The target is UPF0125 protein Lsai_1036 from Legionellaceae.

Target sequence: MIKVEVVYVPVTKAVVHRALDLKPGATVSDALHASEIYEIHPETRGYSVGIFSKQVSLAHVLKEGDRIEIYRPLILDPKESRRKKANVLSEKNKI

Starting nanobody binder, numbered sequentially along the chain: QVQLAETGGGLVQPGGARTLSCAASESIFRFSNMGWYRQAPGKPRELVAEIILSGRAYYGDSLKGRFTISRDNAANTVNLQMNNLAPEDTALYYCNALADRNGNFFDYWGQGTQVTVSS

A model of the two together, with the target as the first chain:
Amino acid sequence: MIKVEVVYVPVTKAVVHRALDLKPGATVSDALHASEIYEIHPETRGYSVGIFSKQVSLAHVLKEGDRIEIYRPLILDPKESRRKKANVLSEKNKI
Amino acid sequence: QVQLAETGGGLVQPGGARTLSCAASESIFRFSNMGWYRQAPGKPRELVAEIILSGRAYYGDSLKGRFTISRDNAANTVNLQMNNLAPEDTALYYCNALADRNGNFFDYWGQGTQVTVSS
């Protein structure tokens, strides 16, 4: 068994952190499924993911200690940046 | 053009069986984890089954043993065999493809096919 983590910081204050035990040869897809993140936070379907700050594919084979980080899309607009409003992109039913 | 097309829905008696099918273009199917989700009125959408590119299948917790997902790479289809159906299985069933292009993910959804289980 290898130990891996899935981490997601949603727009709300609650960080999602799932520790998983997976079979050797497990992929990012296996971890995402085992974490149930797509069921708990459906907005995450289609978000890119990374391991140690490097974007990876769904087929990427995991190693002991890997931490899969789910990235919210970066939305930077010069006008929005100046206003610094927390423009929550909780896009129900748009993704 | 239509990205994902579901067929096979309809009215079924309790205890019955039904197979749903989803056709995808080759350009989507080849790079995708394929799955089925369902949504009953007043309930959140939930995972029914997903079959990933390696062929491993995952099932929603309440559905183990009654439903089987398979993919037909020659036909670019994903199929859901549903057995021993109960009224609780009444829902709109959506085909889903999560495509991966070099770490860039694209999420595709069908329009859904209704399965209604009633006596």
């Amino acid at each position: 068994m290898i130990k891996v983590e899935v981490v997601y910081v949603p727009v709300t204050k609650a960080v999602v952190h799932r520790a998983l035990d997976l079979k050797p040869g497990a992929t990012v897809s296996d971890a995402l499924h085992a974490s149930e993140i797509y069921e708990i936070h459906p907005e995450t379907r289609g978000y890119s993911v990374g391991i140690f700050s490097k974007q990876v594919s769904l087929a990427h084979v995991l190693k002991e200690g890997d931490r899969i980080e789910i990235y919210r899309p970066l939305i930077l607009d010069p006008k929005e940046s100046r206003r610094k409003k927390a423009n929550v992109l909780s896009e129900k039913n748009k993704i | 053009q239509v990205q994902l097309a579901e067929t096979g829905g309809g009215l079924v008696q309790p205890g019955g069986a039904r197979t749903l099918s989803c056709a995808a273009s080759e350009s989507i199917f080849r790079f995708s984890n394929m799955g089925w989700y369902r949504q009953a009125p007043g309930k959140p959408r939930e995972l029914v089954a997903e079959i990933i590119l390696s062929g491993r299948a995952y099932y929603g917790d309440s559905l183990k043993g009654r439903f089987t997902i398979s993919r037909d790479n020659a036909a670019n289809t994903v199929n859901l065999q549903m057995n021993n159906l109960a009224p609780e299985d009444t829902a709109l069933y959506y085909c889903n493809a999560l495509a991966d292009r070099n770490g860039n993910f694209f999420d595709y959804w069908g329009q859904g096919t209704q399965v209604t289980v009633s006596s």

Every structure and binding outcome here is computed, and none is measured.

Could changing I to V at position 52 and N to Q at position 104 cost the binder some of its grip? In the starting design, our baseline, I52 in CDR2 rests against target S29, and N104 in CDR3 hydrogen-bonds to target Q55.

Prediction: Yes, the modelled grip loosens. V52 and Q104 only graze those partners. Valine may be too short and glutamine too long, but their effects cannot be separated here.

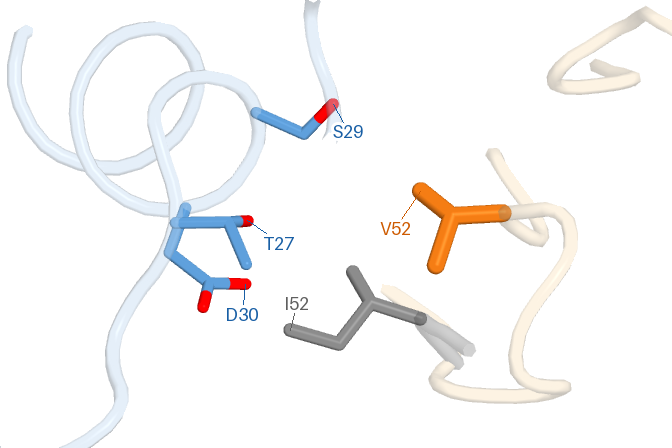
I to V at position 52 near target T27, S29 and D30, with the old side chain gray, the new one orange and target residues blue. Here and below, any dashes link polar atoms that lie close in one sampled model; the text goes by what most predictions agree on, which may be fewer bonds.

Were the binder to carry Y to K at position 59, a CDR2 site with no lasting target contact, how would it fare?

Prediction: Likely worse than the baseline. K59 makes no lasting contact either, so the contacts do not explain the loss.

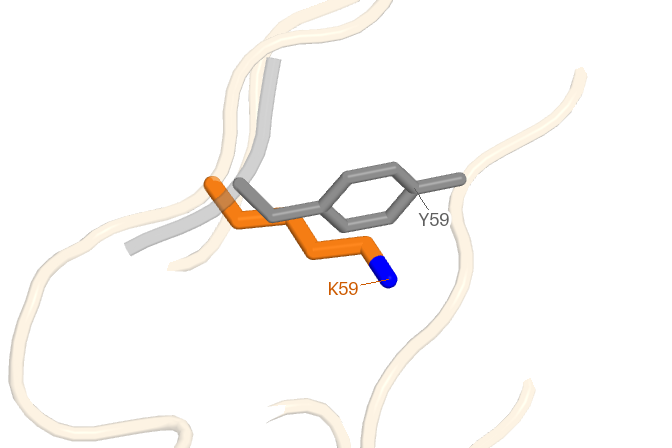
Y to K at position 59, with no target residue near enough to draw.

Is changing E to M at position 50 and Y to D at position 58 likely to harm binding? In CDR2, E50 forms a salt bridge with target R45, while Y58 hydrogen-bonds to target D30 and lies against H33.

Prediction: Yes, likely very harmful, and no reliable binding arrangement emerges. Methionine cannot form the salt bridge, and aspartate replaces an aromatic ring with negative charge near target D30. Either could contribute.

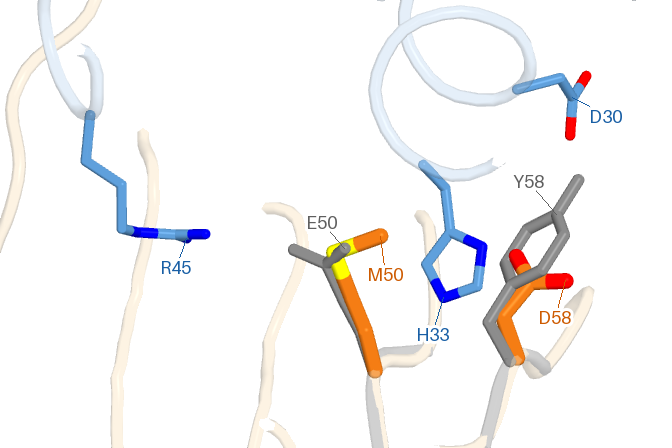
E to M at position 50 and Y to D at position 58, overlaid on the baseline pose with target D30, H33 and R45.

Could changing D to L at position 100 and F to Y at position 105 weaken the binder's hold? In CDR3, D100 touches target S57 and L58 and hydrogen-bonds to the L58 backbone. F105 nestles against target G46, Y47, S48, V49, S57 and L58.

Prediction: Yes, the computed hold weakens greatly, and the binder's placement becomes uncertain. Leucine's side chain cannot hydrogen-bond, and tyrosine's hydroxyl may fit poorly in a closely surrounded site.

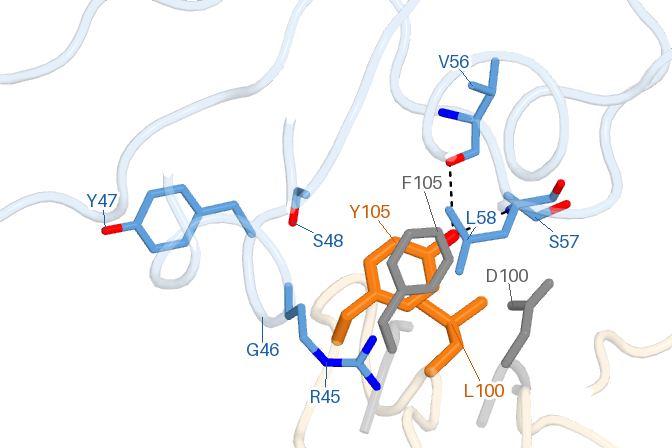
D to L at position 100 and F to Y at position 105, with target R45 to S48 and V56 to L58.

How would the binder fare with only N to Q at position 104, lengthening the side chain that hydrogen-bonds to target Q55?

Prediction: Likely on par with the baseline, which keeps N104. Q104 just brushes target Q55, so that hydrogen bond seems dispensable. This suggests that shortening binder I52 contributes to the first candidate's loss.

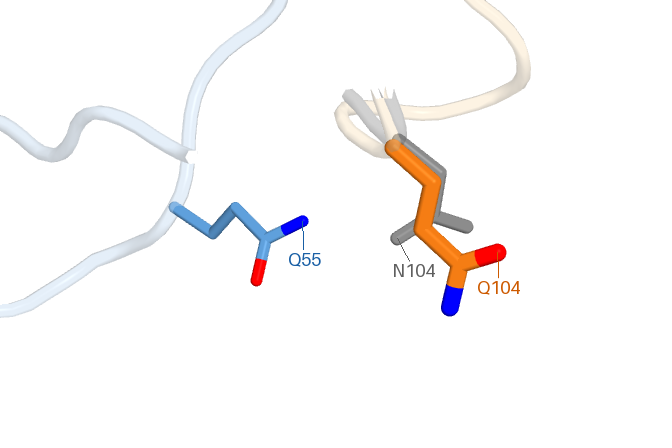
N to Q at position 104 beside target Q55.

Is changing N to L at position 102 and F to Y at position 105 likely to hurt binding? In CDR3, N102 grazes target Q55, while F105 contacts target G46 to V49, S57 and L58.

Prediction: Yes, likely very harmful. L102 has no stable contact. Y105 keeps most of the ring's neighbours, but loses target S57 and hydrogen-bonds to the V56 backbone. Both candidates carrying Y105 fare badly, which casts suspicion on the hydroxyl, although neither isolates it.

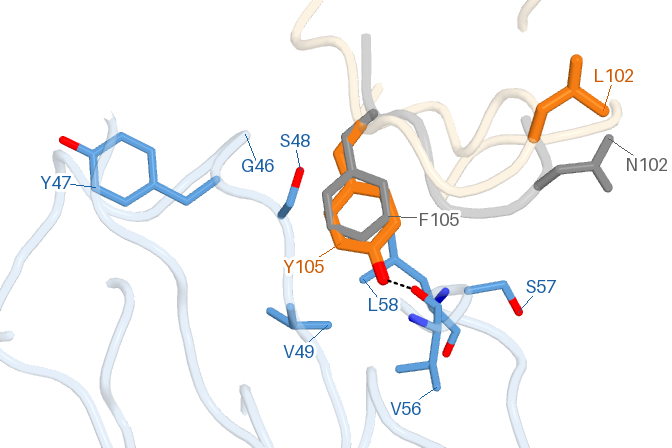
N to L at position 102 and F to Y at position 105 with target G46 to V49 and V56 to L58, the old binder overlaid on the new pose.

Could changing R to E at position 56, N to Y at position 96 and L to Y at position 98 cost some grip? R56 in CDR2 packs and forms a salt bridge with target D30. In CDR3, N96 hydrogen-bonds to target R45, and L98 touches target Y38, R45 and L58.

Prediction: Yes, the expected grip loosens sharply, with no dependable pose. Charge repulsion at target D30 and crowding by the two tyrosines are both plausible causes.

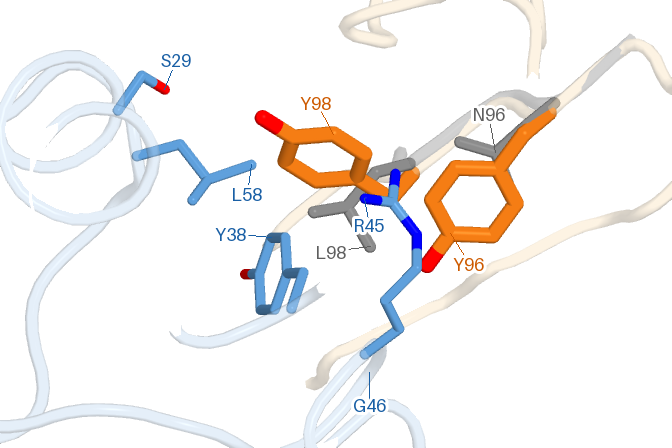
N to Y at position 96 and L to Y at position 98, overlaid on the baseline pose with target S29, Y38, R45, G46 and L58.

Were the binder to carry G to S at position 103, how would it fare? This CDR3 glycine hydrogen-bonds to target Q55 through its backbone.

Prediction: Likely better, and this candidate becomes the baseline. S103 keeps the backbone bond, packs against target Q55 and V56, and adds a hydrogen bond to the S57 backbone. The small polar side chain appears to use space that glycine leaves empty along the target loop.

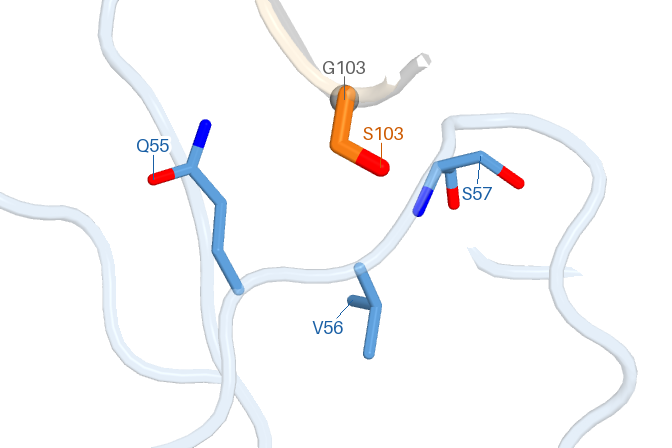
G to S at position 103 beside target Q55, V56 and S57.

Is changing R to L at position 56 and D to E at position 100 likely to be harmful? Binder R56 pairs with target D30, and binder D100 contacts target S57 and L58, bonding to the latter's backbone.

Prediction: Yes, likely very harmful, and the binder cannot be placed reliably. Leucine gives up the salt bridge, while glutamate keeps its charge but may overreach the backbone bond. Their shares of the loss are unknown.

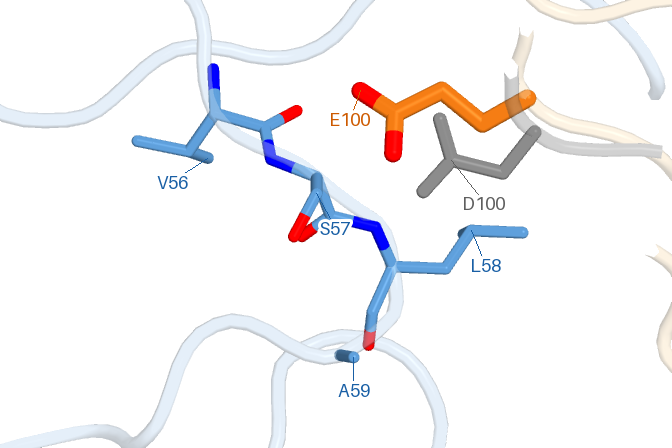
D to E at position 100, overlaid on the baseline pose with target V56, S57, L58 and A59.

Could changing S to P at position 103 loosen the binder's grip? The serine touches target Q55 and V56 and hydrogen-bonds to Q55 and S57.

Prediction: Yes, the modelled grip is far weaker. P103 only skims target S48 and Q55. Binder R56 also loses its packing against target D30, and binder N104 its bond to target Q55. Proline lacks a backbone NH and restricts loop shape, which may explain the wider disruption.

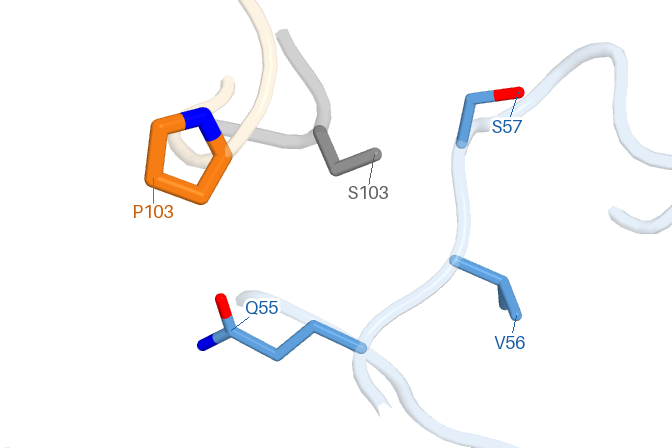
S to P at position 103 beside target Q55, V56 and S57.

How would the binder fare with R to E at position 56 alone? The arginine lies against target D30 and forms a salt bridge with it.

Prediction: Likely far worse than the baseline. E56 hardly reaches target D30. Replacing an attractive pair with two negative charges is the probable cause, and this change could by itself account for the earlier loss with three changes.

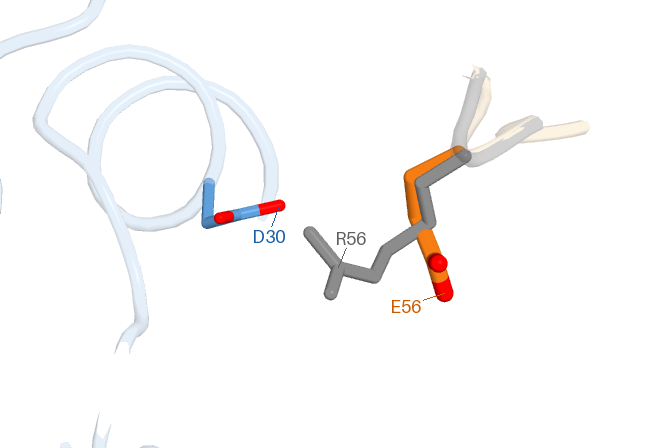
R to E at position 56 beside target D30.

Is changing N to L at position 96 and S to L at position 103 likely to harm binding? Binder N96 hydrogen-bonds to target R45, and binder S103 engages target Q55, V56 and S57.

Prediction: Yes, likely very harmful, with no trustworthy model of the complex. Both changes put hydrocarbon in place of a hydrogen-bonding side chain, possibly leaving polar target groups without partners. Neither can be blamed alone.

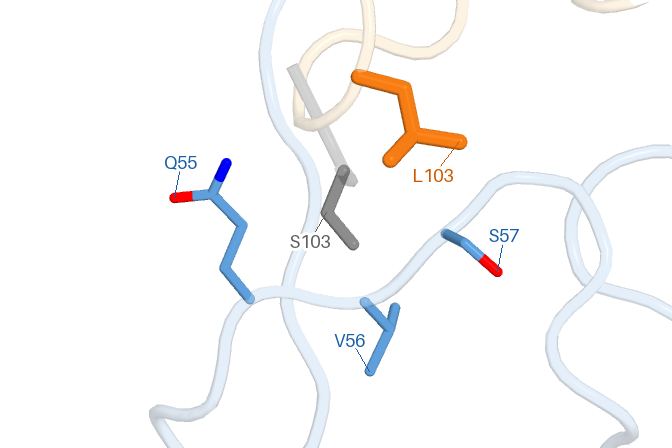
S to L at position 103, overlaid on the baseline pose with target Q55, V56 and S57.

Could changing N to L at position 33 cost the binder some grip? This CDR1 asparagine hydrogen-bonds to S29 in a target helix.

Prediction: Yes, the computed grip loosens greatly, and the pose is uncertain. Leucine is roughly similar in size but has no amide, suggesting that this site needs a polar partner for the target's serine.

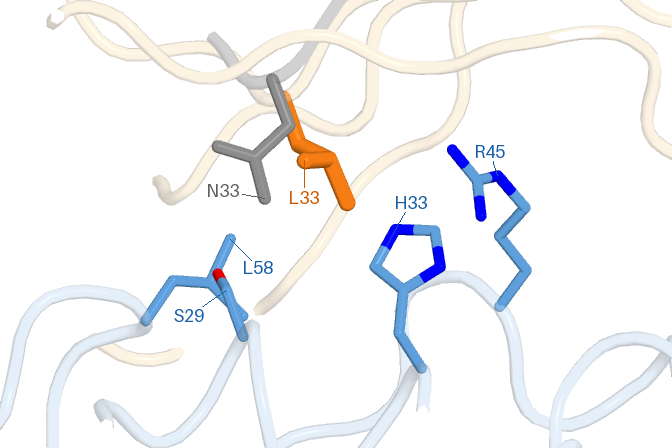
N to L at position 33, overlaid on the baseline pose with target S29, H33, R45 and L58.

Were the binder to carry S to I at position 103 and N to T at position 104, how would it fare? Both existing residues hydrogen-bond to target Q55, and S103 also contacts target V56 and S57.

Prediction: Likely worse than the baseline. I103 lies along target Q55, V56 and S57 but makes neither of serine's hydrogen bonds. T104 has no stable contact, and binder R56 stops packing against target D30. The new packing may not make up for these combined losses.

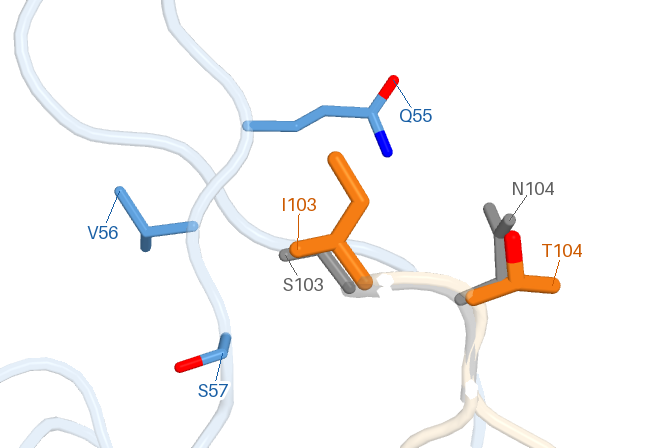
S to I at position 103 and N to T at position 104 beside target Q55, V56 and S57.

Is changing A to T at position 57 in CDR2 and A to L at position 99 in CDR3 likely to be harmful? Neither alanine consistently touches the target.

Prediction: No, likely beneficial, and both changes enter the baseline. Neither new residue makes a lasting target contact. Binder E50 loses the hydrogen bond and packing it has with target H33 in the previous baseline, and binder L98 loses its packing against target R45. The contacts do not explain the gain, though an effect on loop shape is possible.

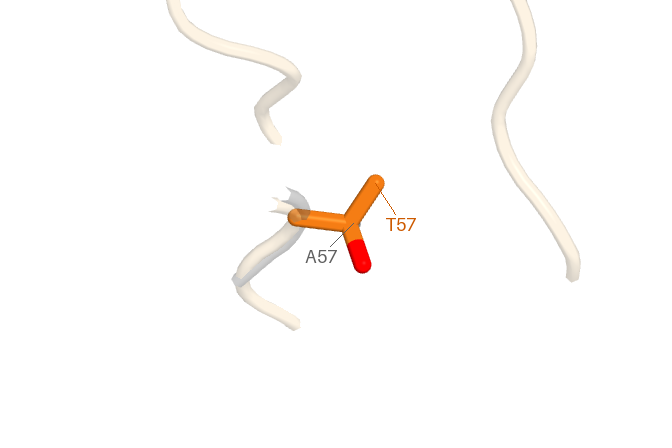
A to T at position 57, with no target residue near enough to draw.

Could changing D to N at position 100 weaken the binder's hold? The aspartate rests against target S57 and L58 and hydrogen-bonds to the L58 backbone.

Prediction: Yes, the expected hold is far weaker, and no convincing pose is found. Asparagine nearly matches aspartate in shape, so the charged carboxylate seems important, perhaps as a stronger acceptor for the target's backbone NH.

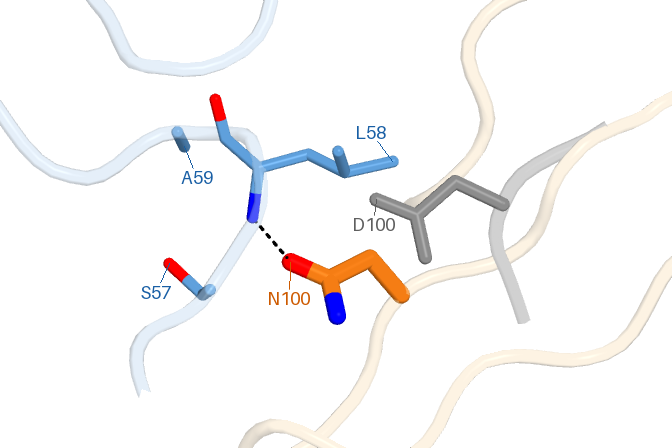
D to N at position 100 near target S57, L58 and A59.

How would the binder fare with I to V at position 28, R to I at position 101 and S to G at position 103? I28 in CDR1 and R101 in CDR3 have no lasting target contacts, while S103 engages target Q55, V56 and S57.

Prediction: Likely worse than the baseline. V28 stays out of contact, I101 reaches target V88, L89 and K92, and binder E50 regains its contacts with target H33. G103 keeps only the backbone bond to target Q55. Losing serine's contacts is a plausible cause, given the earlier direct comparison with glycine.

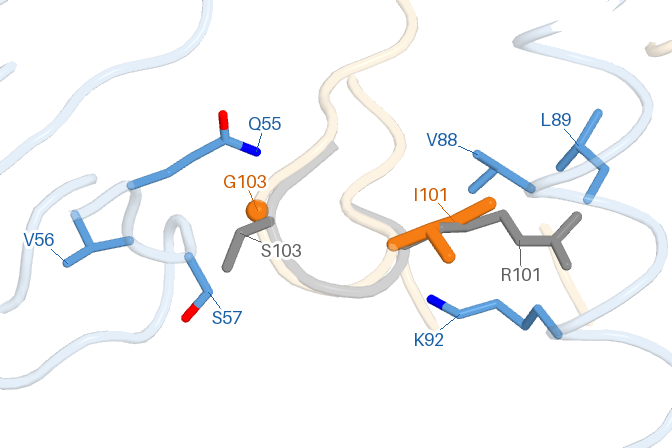
R to I at position 101 and S to G at position 103 with target Q55 to S57, V88, L89 and K92, the old binder overlaid on the new pose.

Is changing I to V at position 28, S to K at position 103 and N to Q at position 104 likely to hurt binding? I28 has no stable target contact, S103 engages target Q55 to S57, and N104 hydrogen-bonds to target Q55.

Prediction: No, likely beneficial, and all three join the baseline. V28 remains out of contact, and Q104 grazes target Q55. K103 gives up the hydrogen bond to target S57, but keeps its backbone bond to Q55 and packs along Q55, V56 and S57. Its flexible chain may add packing while preserving a bond that I103 lacks, although lysine's contribution is not isolated.

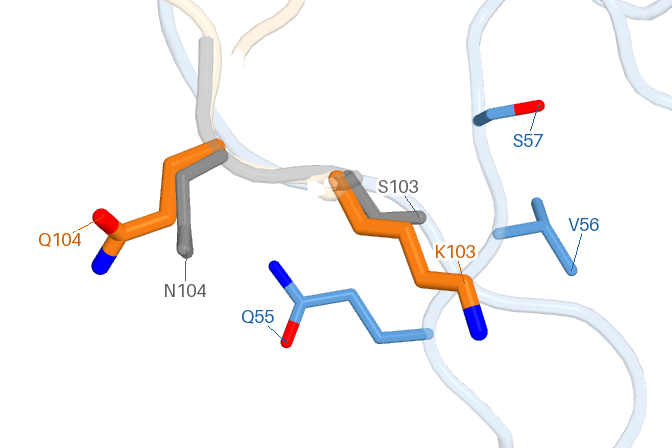
S to K at position 103 and N to Q at position 104 beside target Q55, V56 and S57.

Could changing E to T at position 50 and N to K at position 96 cost some grip? In this baseline, E50 only brushes target H33, and N96 hydrogen-bonds to target R45.

Prediction: Yes, the modelled grip loosens greatly. The binder sits differently, with T50 hydrogen-bonding to target E36 and K96 forming a salt bridge to the same residue. Removing an acid and adding a base may make this binder surface unwelcoming to target R45.

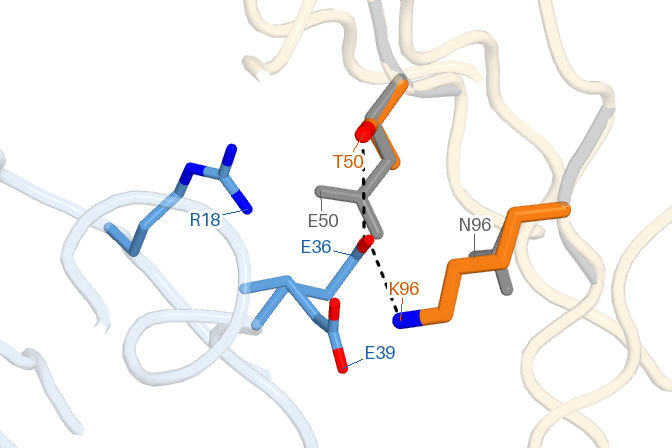
E to T at position 50 and N to K at position 96 with target R18, E36 and E39, the old binder overlaid on the new pose.

The best design carries I to V at position 28, A to T at position 57, A to L at position 99, G to K at position 103 and N to Q at position 104. It is predicted to bind far better than the start, and its interface is modelled with confidence.

Final sequence: QVQLAETGGGLVQPGGARTLSCAASESVFRFSNMGWYRQAPGKPRELVAEIILSGRTYYGDSLKGRFTISRDNAANTVNLQMNNLAPEDTALYYCNALLDRNKQFFDYWGQGTQVTVSS

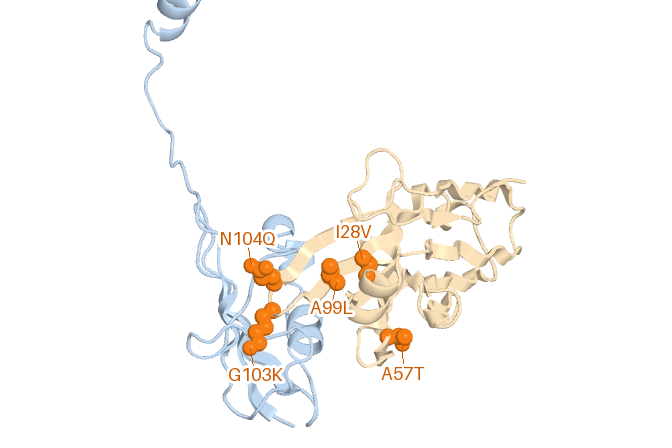
The whole final complex, with the target pale blue, the binder pale orange and side chains that differ from the start as orange spheres.

Against the target helix bearing S29, D30 and H33, the predictions favor a binder with a polar amide at 33, a positive arginine at 56, and probably isoleucine at 52 and tyrosine at 58. Around target R45, they favor hydrogen-bonding and acidic partners, supplied by binder Y37, N96 and D107, with W109 packing alongside. Binder L98 provides hydrophobic contact with target Y38 and L58.

Along the target's loops, the predictions favor aspartate at binder position 100 and probably phenylalanine at 105. At 103 they favor a residue such as serine or lysine that adds packing while keeping the backbone bond to target Q55. Position 104 tolerates glutamine, and T57 with L99 is favored as a pair without lasting target contact.

They argue most directly against leucine at 33, negative charge at 56, lysine at 59, asparagine at 100 and proline at 103. Tyrosine at 105 and bulky or positive replacements at 96 also look unfavorable, though only on the evidence of combined changes.